# Shaping a nanobody against an ankyrin repeat protein

Our target is an ankyrin repeat domain-containing protein from Bacteroidota.

Here is its sequence: MKRSQFIKGLGLGASALVVAPNTILGQEDKPAPYQKDIVQQFVGAGHRDLDKVKELLAEFPNLIYSSHDWGNGDFETAIGAGGHVGFKEMVNFLIDAGARPTLHALTMLGKTDLVKPVLEAYPQMLNTLGPHGFTFLHHAQRGKEDAAELLAYFESKGMKEIKIALK

And here is our starting nanobody, numbered sequentially along the chain: QVQLVESGGGLVQAGGSLRLSCAASGSIFGILLMGWYRQAPGKERELVAAIAPKLGRAYYADSVKGRFTISRDNAKNTVYLQMNSLKPEDTAVYYCAAINLYTFQAYWGQGTQVTVSS

Structure prediction before any mutation:
């Protein structure tokens, strides 16, 4: 039997009982969600500011899994942010830190041996969009020389659109 | 962690056939996209064939369509490449590859030599 904490009052405290510590009455509270502004800062930093990304991950390690809605379901992750802007060092850092890569970010990195077999096996994935509606063609262009083979591949598939408006 | 072991390479005359095998270790074979790549001397590695674990399809490079068939045996955690009507141009080191479809990690075999004599 565990001891409990309670408040005793002289005279009347018998009916008032125990002031339990604010416990913990057989249930675990779930941790609060990260504040939206912290998630937005992290994802936003994924576009340009590797030092800020590292700083925020040191304080909030689980931001590596986070996604921000810029509005109307335009979700973005930090790795997706680095992907569509062509920030290779950011994307590589995030992968090494445990972020889940996307085919779009891997396209920007020029990972033909990973991207091509998946897209050939599941050709409907060619139509999927990265953040803000950026296509596979866009990501290959941002990869420059590293993604030249994938750029040619998407052009051979007849892709022309850089960005398709989200609905 | 996945390890891939290729076998079945060798020397064959043009017009002949070979069957490559790739055994995958580990419990995640059912989520691996399996493929074969080849690299001839002085050339870049190229995708030859790939086969999805589920609802996807098999892919073949144009240079091998109608001659090569990729298949998988989930009970043996093994992928095969049946290579028929072989040509000298098919001479290369053939690599088995696997892609984890959840993490996009790639795994590579050590390669097996295929040599097609004229």

Every structure and binding effect we discuss is predicted by a model, and none is an experimental finding.

## The loops along the target's helical face

Our first trial makes three edits to the nanobody: proline 53 to alanine in CDR2, and tyrosine 102 to asparagine and alanine 106 to leucine in CDR3. The predicted effect is positive. Binder positions 53 and 102 give up only glancing contacts. At 106, where alanine rests against the target's Leu114, the longer leucine reaches Asp113 too. That added packing may be the reason, though we cannot separate the edits. All three carry forward into the current lead.

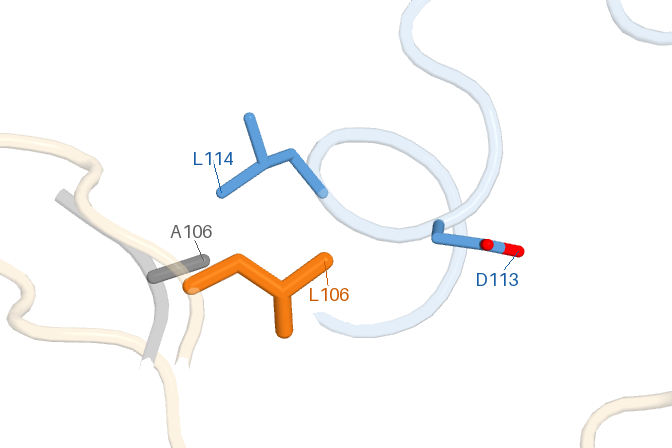
Alanine 106 (gray) to leucine (orange), with the target's Asp113 and Leu114 in blue. Here and below, any dashes link polar atoms that lie close in one sampled model; the description keeps to bonds found in a majority of the models.

Next come leucine 33 to phenylalanine in CDR1, and glycine 56 to valine and tyrosine 59 to glycine in CDR2. Predicted affinity decreases sharply. The ring at 33 trades the target's Pro117 for Ala121 and Tyr122. Val56 makes no lasting contact, and Gly59 has no side chain to lay against the target's Glu120. New contacts form nearby, but apparently do not compensate.

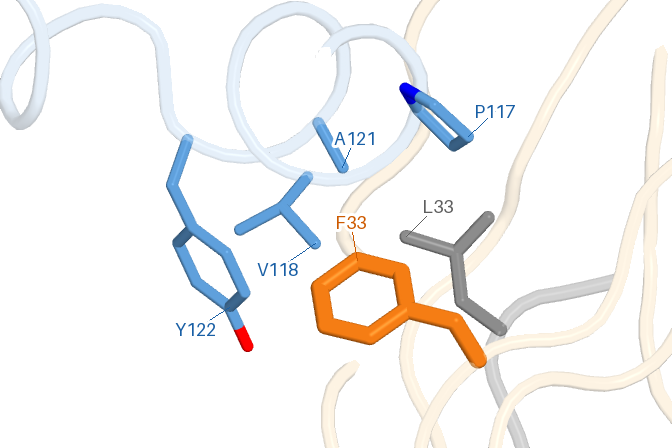
Leucine 33 to phenylalanine, beside target residues Pro117, Val118, Ala121 and Tyr122.

Back on the current lead, take lysine 54 to arginine, glycine 56 to aspartate and leucine 106 to alanine. This is predicted to be very damaging. The hydrogen bond from the binder's Lys54 backbone to the target's Tyr122 disappears, and Asp56 finds no steady partner. Shortening 106 gives up packing on the target's Asp113 and leaves Leu114 only grazed, so both loops lose contact.

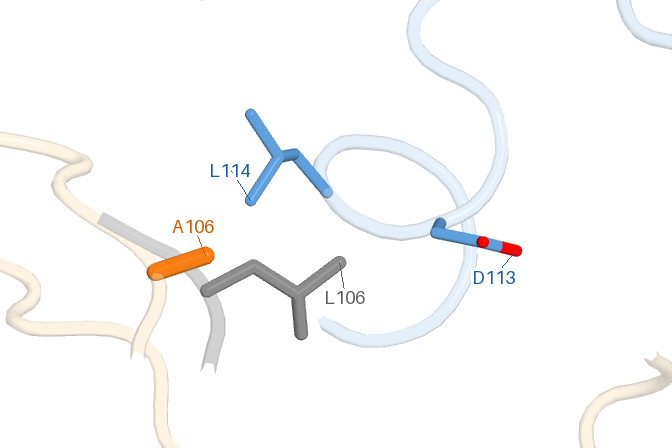
Leucine 106 to alanine, beside the target's Asp113 and Leu114.

Now consider glycine 56 to isoleucine, arginine 57 to leucine and phenylalanine 104 to tryptophan. The modelled interaction gets much weaker. The variant cannot be placed reliably, so we reason from the current lead. There, binder Arg57 forms a salt bridge with the target's Glu120, which leucine cannot do. In CDR3, Phe104 lies against the target's Pro101, Leu103, Leu106 and Leu114, a hydrophobic patch where tryptophan may be too bulky.

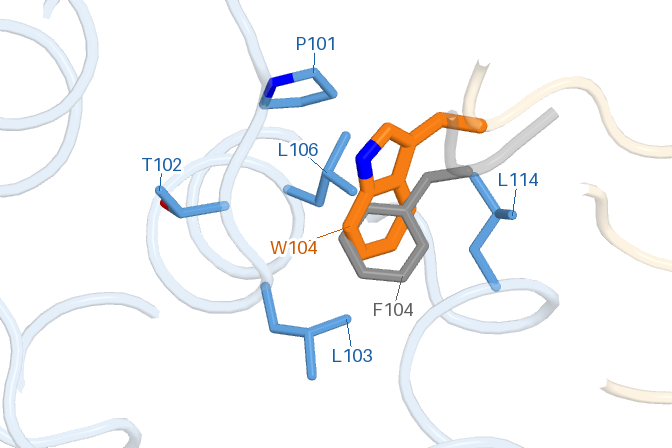
Phenylalanine 104 to tryptophan, overlaid on the earlier pose near target Pro101, Leu103, Leu106 and Leu114.

## Around the target's Pro117 and Val118

With glycine 56 to glutamine, isoleucine 99 to tyrosine and leucine 106 to phenylalanine, the predicted effect is strongly negative. Ile99, in CDR3, ordinarily covers the target's Leu114, Pro117 and Val118; tyrosine meets Leu103 and Val118 instead. Binder Phe106 swaps the target's Asp113 for Val118. The whole nanobody shifts, and its Phe104 leaves the target's Pro101 and Leu103, suggesting that the new rings do not fit the old arrangement.

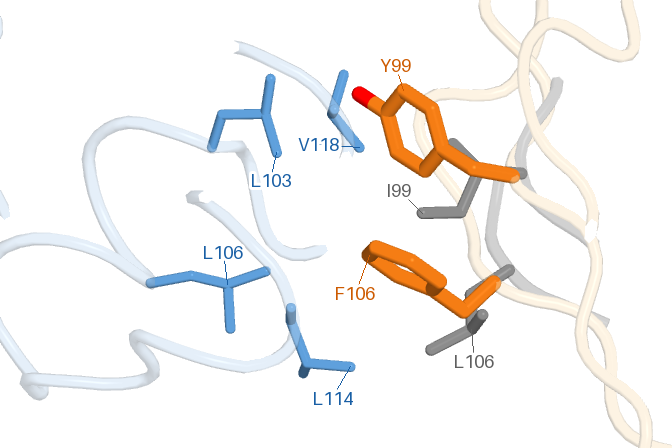
Isoleucine 99 to tyrosine and leucine 106 to phenylalanine, with the old binder overlaid on the new pose near target Leu103, Leu114 and Val118.

What about leucine 33 to valine, arginine 57 to tyrosine and leucine 101 to aspartate? Predicted affinity decreases. Val33 actually extends its contacts to the target's Ala121 and Tyr122. Tyr57 keeps a backbone hydrogen bond with the target's Ala121 but loses the bonds to Glu120. In CDR3, Asp101 abandons leucine's packing on the target's Val118 and Tyr122, plausibly because a charge suits that largely nonpolar surface poorly.

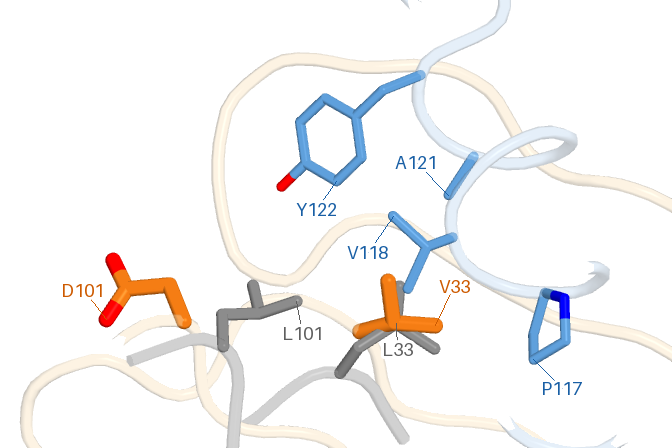
Leucine 33 to valine and leucine 101 to aspartate, with target Pro117, Val118, Ala121 and Tyr122.

This trial stays within CDR2: alanine 50 to leucine, leucine 55 to glutamate and glycine 56 to asparagine. It is predicted to diminish binding greatly. Position 55 still just brushes the target, while 56 loses its faint contacts. Leu50 now presses on the target's Pro117, but the binder's Leu33 and Ile99 both come off that proline. Perhaps the larger side chain props the surfaces apart.

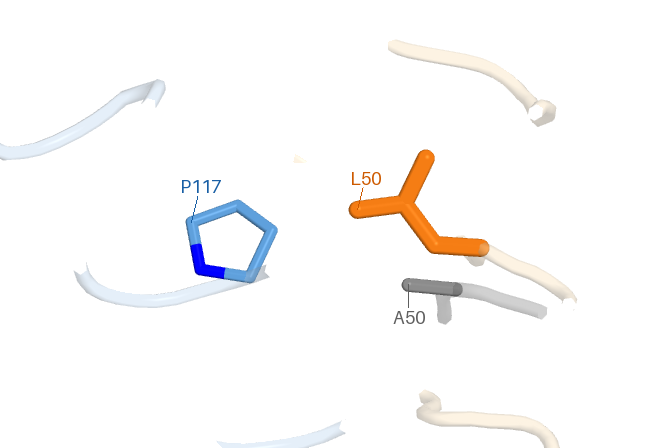
Alanine 50 to leucine, beside the target's Pro117.

## CDR3 and the hydrophobic patch

We turn to glycine 56 to arginine, isoleucine 99 to asparagine and phenylalanine 104 to leucine. Together they are predicted to be highly damaging, and no trustworthy pose emerges. In the current lead, Ile99 and Phe104 both cover hydrophobic target residues. A polar amide and a smaller, nonaromatic side chain would probably cover them less well.

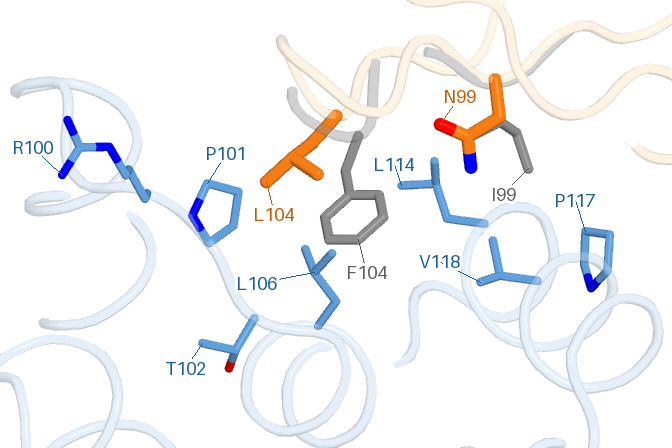
Isoleucine 99 to asparagine and phenylalanine 104 to leucine, overlaid on the earlier pose near target Pro101, Leu114, Pro117 and Val118.

For glycine 56 to lysine, phenylalanine 104 to arginine and leucine 106 to isoleucine, the modelled interaction gets far weaker. Again the placement is too uncertain to give us new contacts. Arginine would bring a charge among the target leucines that phenylalanine covers, a likely cost, though either companion edit could contribute.

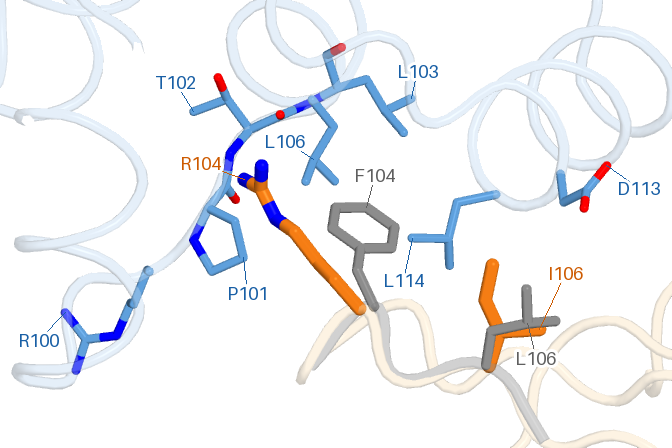
Phenylalanine 104 to arginine and leucine 106 to isoleucine, overlaid on the earlier pose near target Pro101, Leu103, Asp113 and Leu114.

## The target's stretch from Asp113 to Pro123

Next we have alanine 52 to leucine, leucine 55 to glutamine and arginine 57 to leucine. Predicted affinity decreases steeply, with no dependable pose to inspect. The binder's small Ala52 sits against the target's Tyr122, where leucine might be crowded. Replacing Arg57 also removes the charged partner of the target's Glu120.

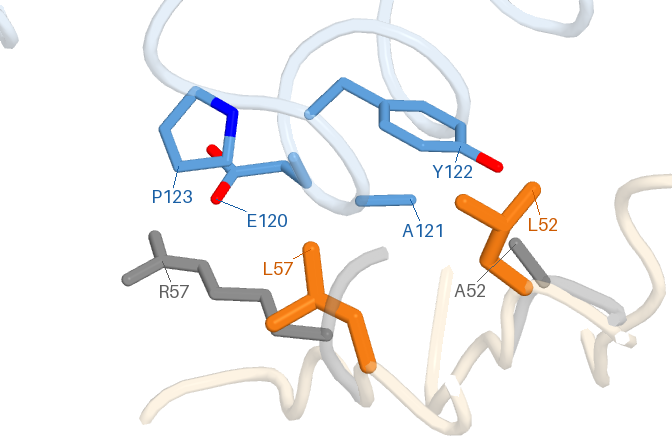
Arginine 57 to leucine and alanine 52 to leucine, overlaid on the earlier pose near target Glu120 through Pro123.

Combining leucine 33 to asparagine, glycine 56 to serine and isoleucine 99 to valine is predicted to diminish binding severely. We cannot say where this variant sits. The binder's Leu33 and Ile99 normally share the target's Pro117 and Val118, so making one polar and the other shorter could erode that hydrophobic contact from both sides.

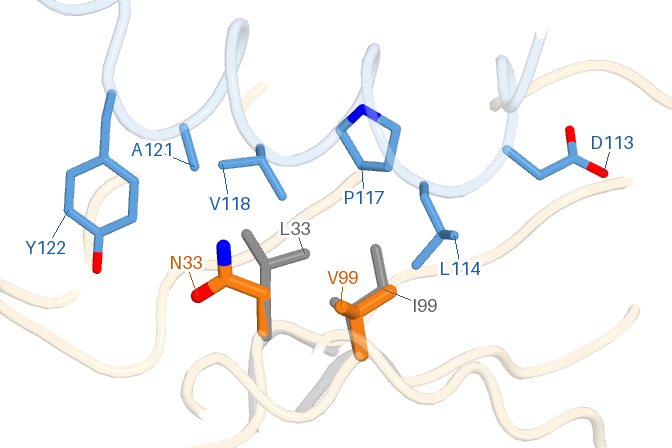
Isoleucine 99 to valine and leucine 33 to asparagine, overlaid on the earlier pose near target Leu114, Pro117 and Val118.

Now take lysine 54 to isoleucine, glutamine 105 to valine and leucine 106 to isoleucine. The predicted effect is heavily negative. Position 54 loses its backbone hydrogen bond to the target's Tyr122, and 105 its light touch on Leu114. Ile106 keeps the target's Leu114, but both it and framework Trp108 leave Asp113. All three new side chains branch close to the backbone, which may alter the loops' shapes.

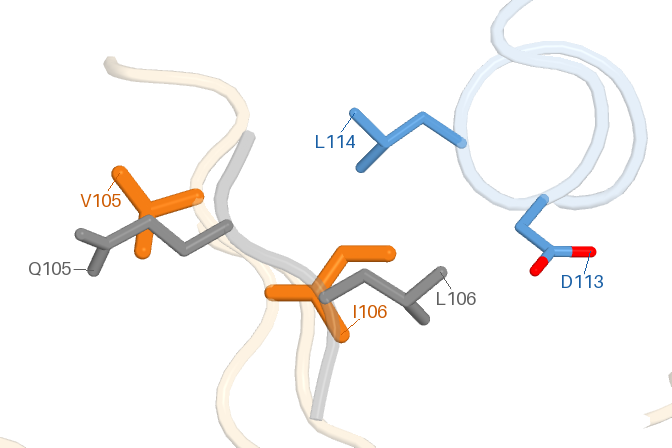
Leucine 106 to isoleucine and glutamine 105 to valine, beside target Asp113 and Leu114.

How do arginine 57 to tryptophan, tyrosine 59 to histidine and glutamine 105 to threonine fare? The modelled interaction gets much weaker, and the pose is unresolved. In the current lead, Arg57 and Tyr59 both engage the target's Glu120. Tryptophan cannot supply the salt bridge and histidine offers a smaller ring, so that glutamate may be poorly served.

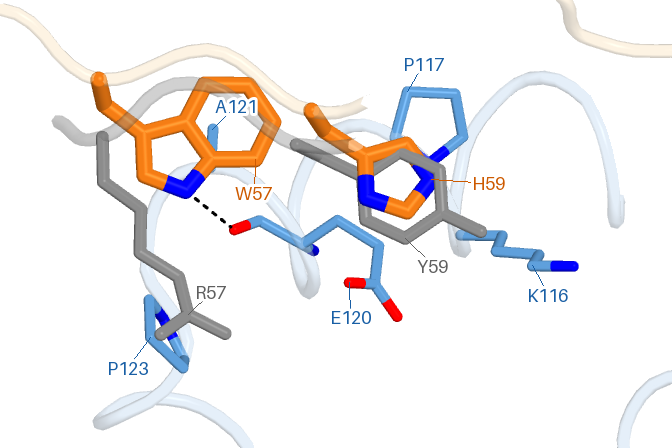
Arginine 57 to tryptophan and tyrosine 59 to histidine, with target Glu120, Ala121 and Pro123.

Then come glycine 56 to methionine, arginine 57 to valine and leucine 106 to glycine, which are predicted to be severely damaging. Without a credible pose we can only infer why. Valine cannot pair with the target's Glu120 as arginine does, and glycine removes the side chain that covers the target's Asp113 and Leu114.

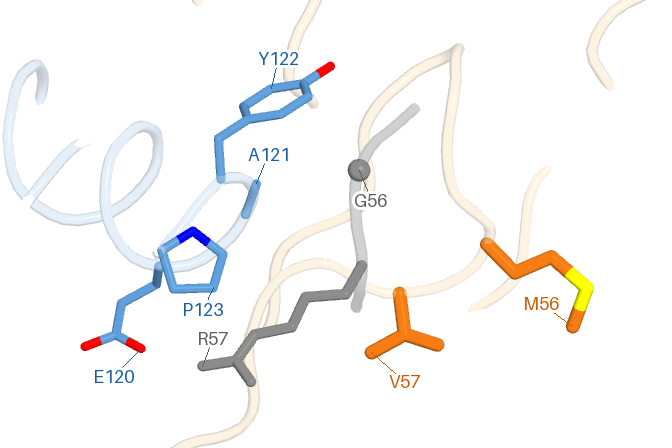
Arginine 57 to valine and glycine 56 to methionine, overlaid on the earlier pose near target Glu120 through Pro123.

With leucine 33 to isoleucine, alanine 52 to isoleucine and threonine 103 to phenylalanine, predicted affinity decreases greatly. Ile33 leaves the target's Pro117, and Ile52 leaves its Tyr122. Both now meet the target's Ala121, which binder Arg57 stops packing against, while Phe103 only skims the surface. Positions 33 and 52 remain hydrophobic, so shape seems to matter too.

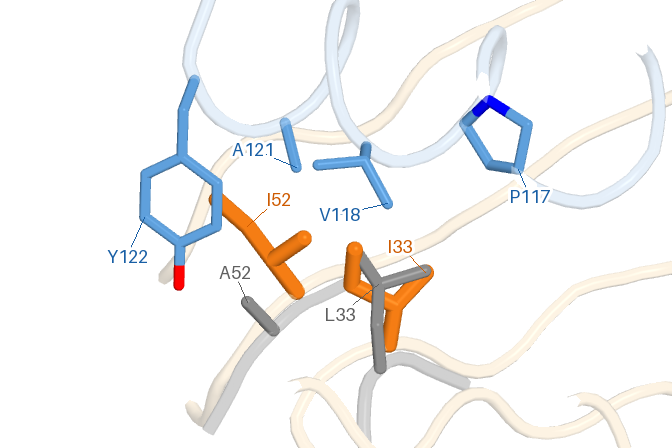
Leucine 33 to isoleucine and alanine 52 to isoleucine, with target Pro117, Val118, Ala121 and Tyr122.

Consider leucine 55 to tyrosine, tyrosine 59 to glutamine and leucine 106 to lysine. The predicted effect is strongly negative, and the variant has no convincing placement. Glutamine removes the ring lying against the target's Glu120. We might imagine lysine pairing with the target's Asp113, but if it offers any benefit, this combination hides it.

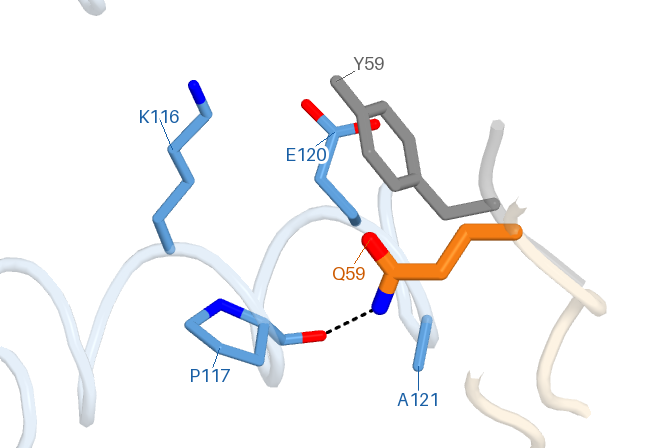
Tyrosine 59 to glutamine, with target Lys116, Pro117, Glu120 and Ala121.

## CDR1 and the target's loop at Pro101

Here the edits are isoleucine 28 to threonine and glycine 30 to serine in CDR1, with phenylalanine 104 to tyrosine in CDR3. They are predicted to boost binding. Neither CDR1 position holds a steady target contact before or after. Tyr104 keeps the packing on the target's Pro101, Leu103, Leu106 and Leu114, and adds Thr102. A hydroxyl-tipped ring may suit this hydrophobic patch with its polar edge, although the CDR1 edits could help indirectly. All three carry forward.

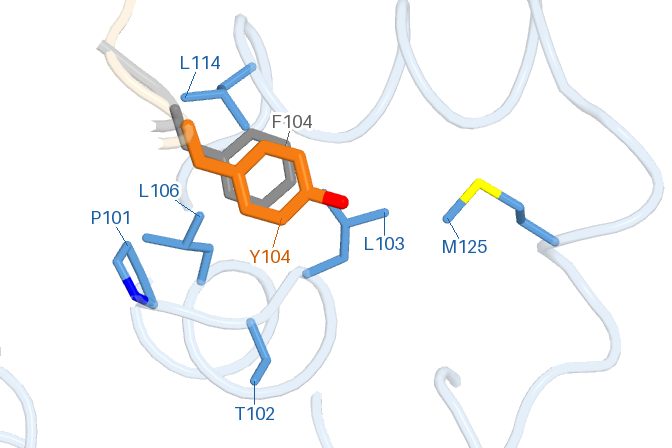
Phenylalanine 104 to tyrosine, with target Pro101, Thr102, Leu103, Leu106 and Leu114.

## The interface as a whole

That gives us the best design overall, combining the edits of the first and last trials. Its modelled interaction is far stronger than the starting nanobody's, and its interface is predicted with confidence.

Here is its sequence: QVQLVESGGGLVQAGGSLRLSCAASGSTFSILLMGWYRQAPGKERELVAAIAAKLGRAYYADSVKGRFTISRDNAKNTVYLQMNSLKPEDTAVYYCAAINLNTYQLYWGQGTQVTVSS

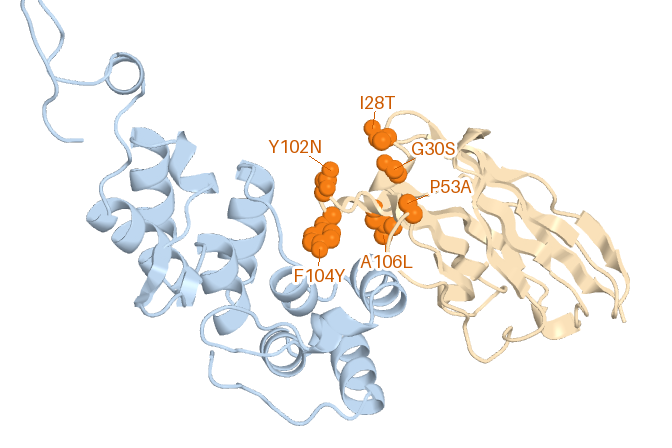
The whole complex, with the target pale blue, the binder pale orange and side chains that differ from the start as orange spheres.

So what does this target want? The predictions favor closely fitted hydrophobic side chains on its helical face: binder Leu33 and Ile99 over the target's Pro117 and Val118, with binder Leu101 alongside. They favor leucine at binder position 106 against the target's Asp113 and Leu114, and a single aromatic ring at 104, tyrosine in our best design.

Polar contacts flank that center. In CDR2, the favored arrangement has Arg57 pairing with the target's Glu120 and Tyr59 packing against it, while a small Ala52 and the Lys54 backbone meet the target's Tyr122. The framework's Tyr37, Arg45 and Trp108 engage the target's Asp113, and its Leu47 covers the target's Lys116 and Pro117, although no trial edits these framework positions.

The predictions disfavor combinations that put charged or amide side chains in the hydrophobic center, add bulk at binder positions 50, 52 or 99, or remove Arg57. Every variant replacing binder Gly56 is also predicted to bind far more weakly. Its faint contacts do not explain this, but the loop may need glycine's small size or backbone freedom. Because the edits always come in groups, each of these preferences remains an inference.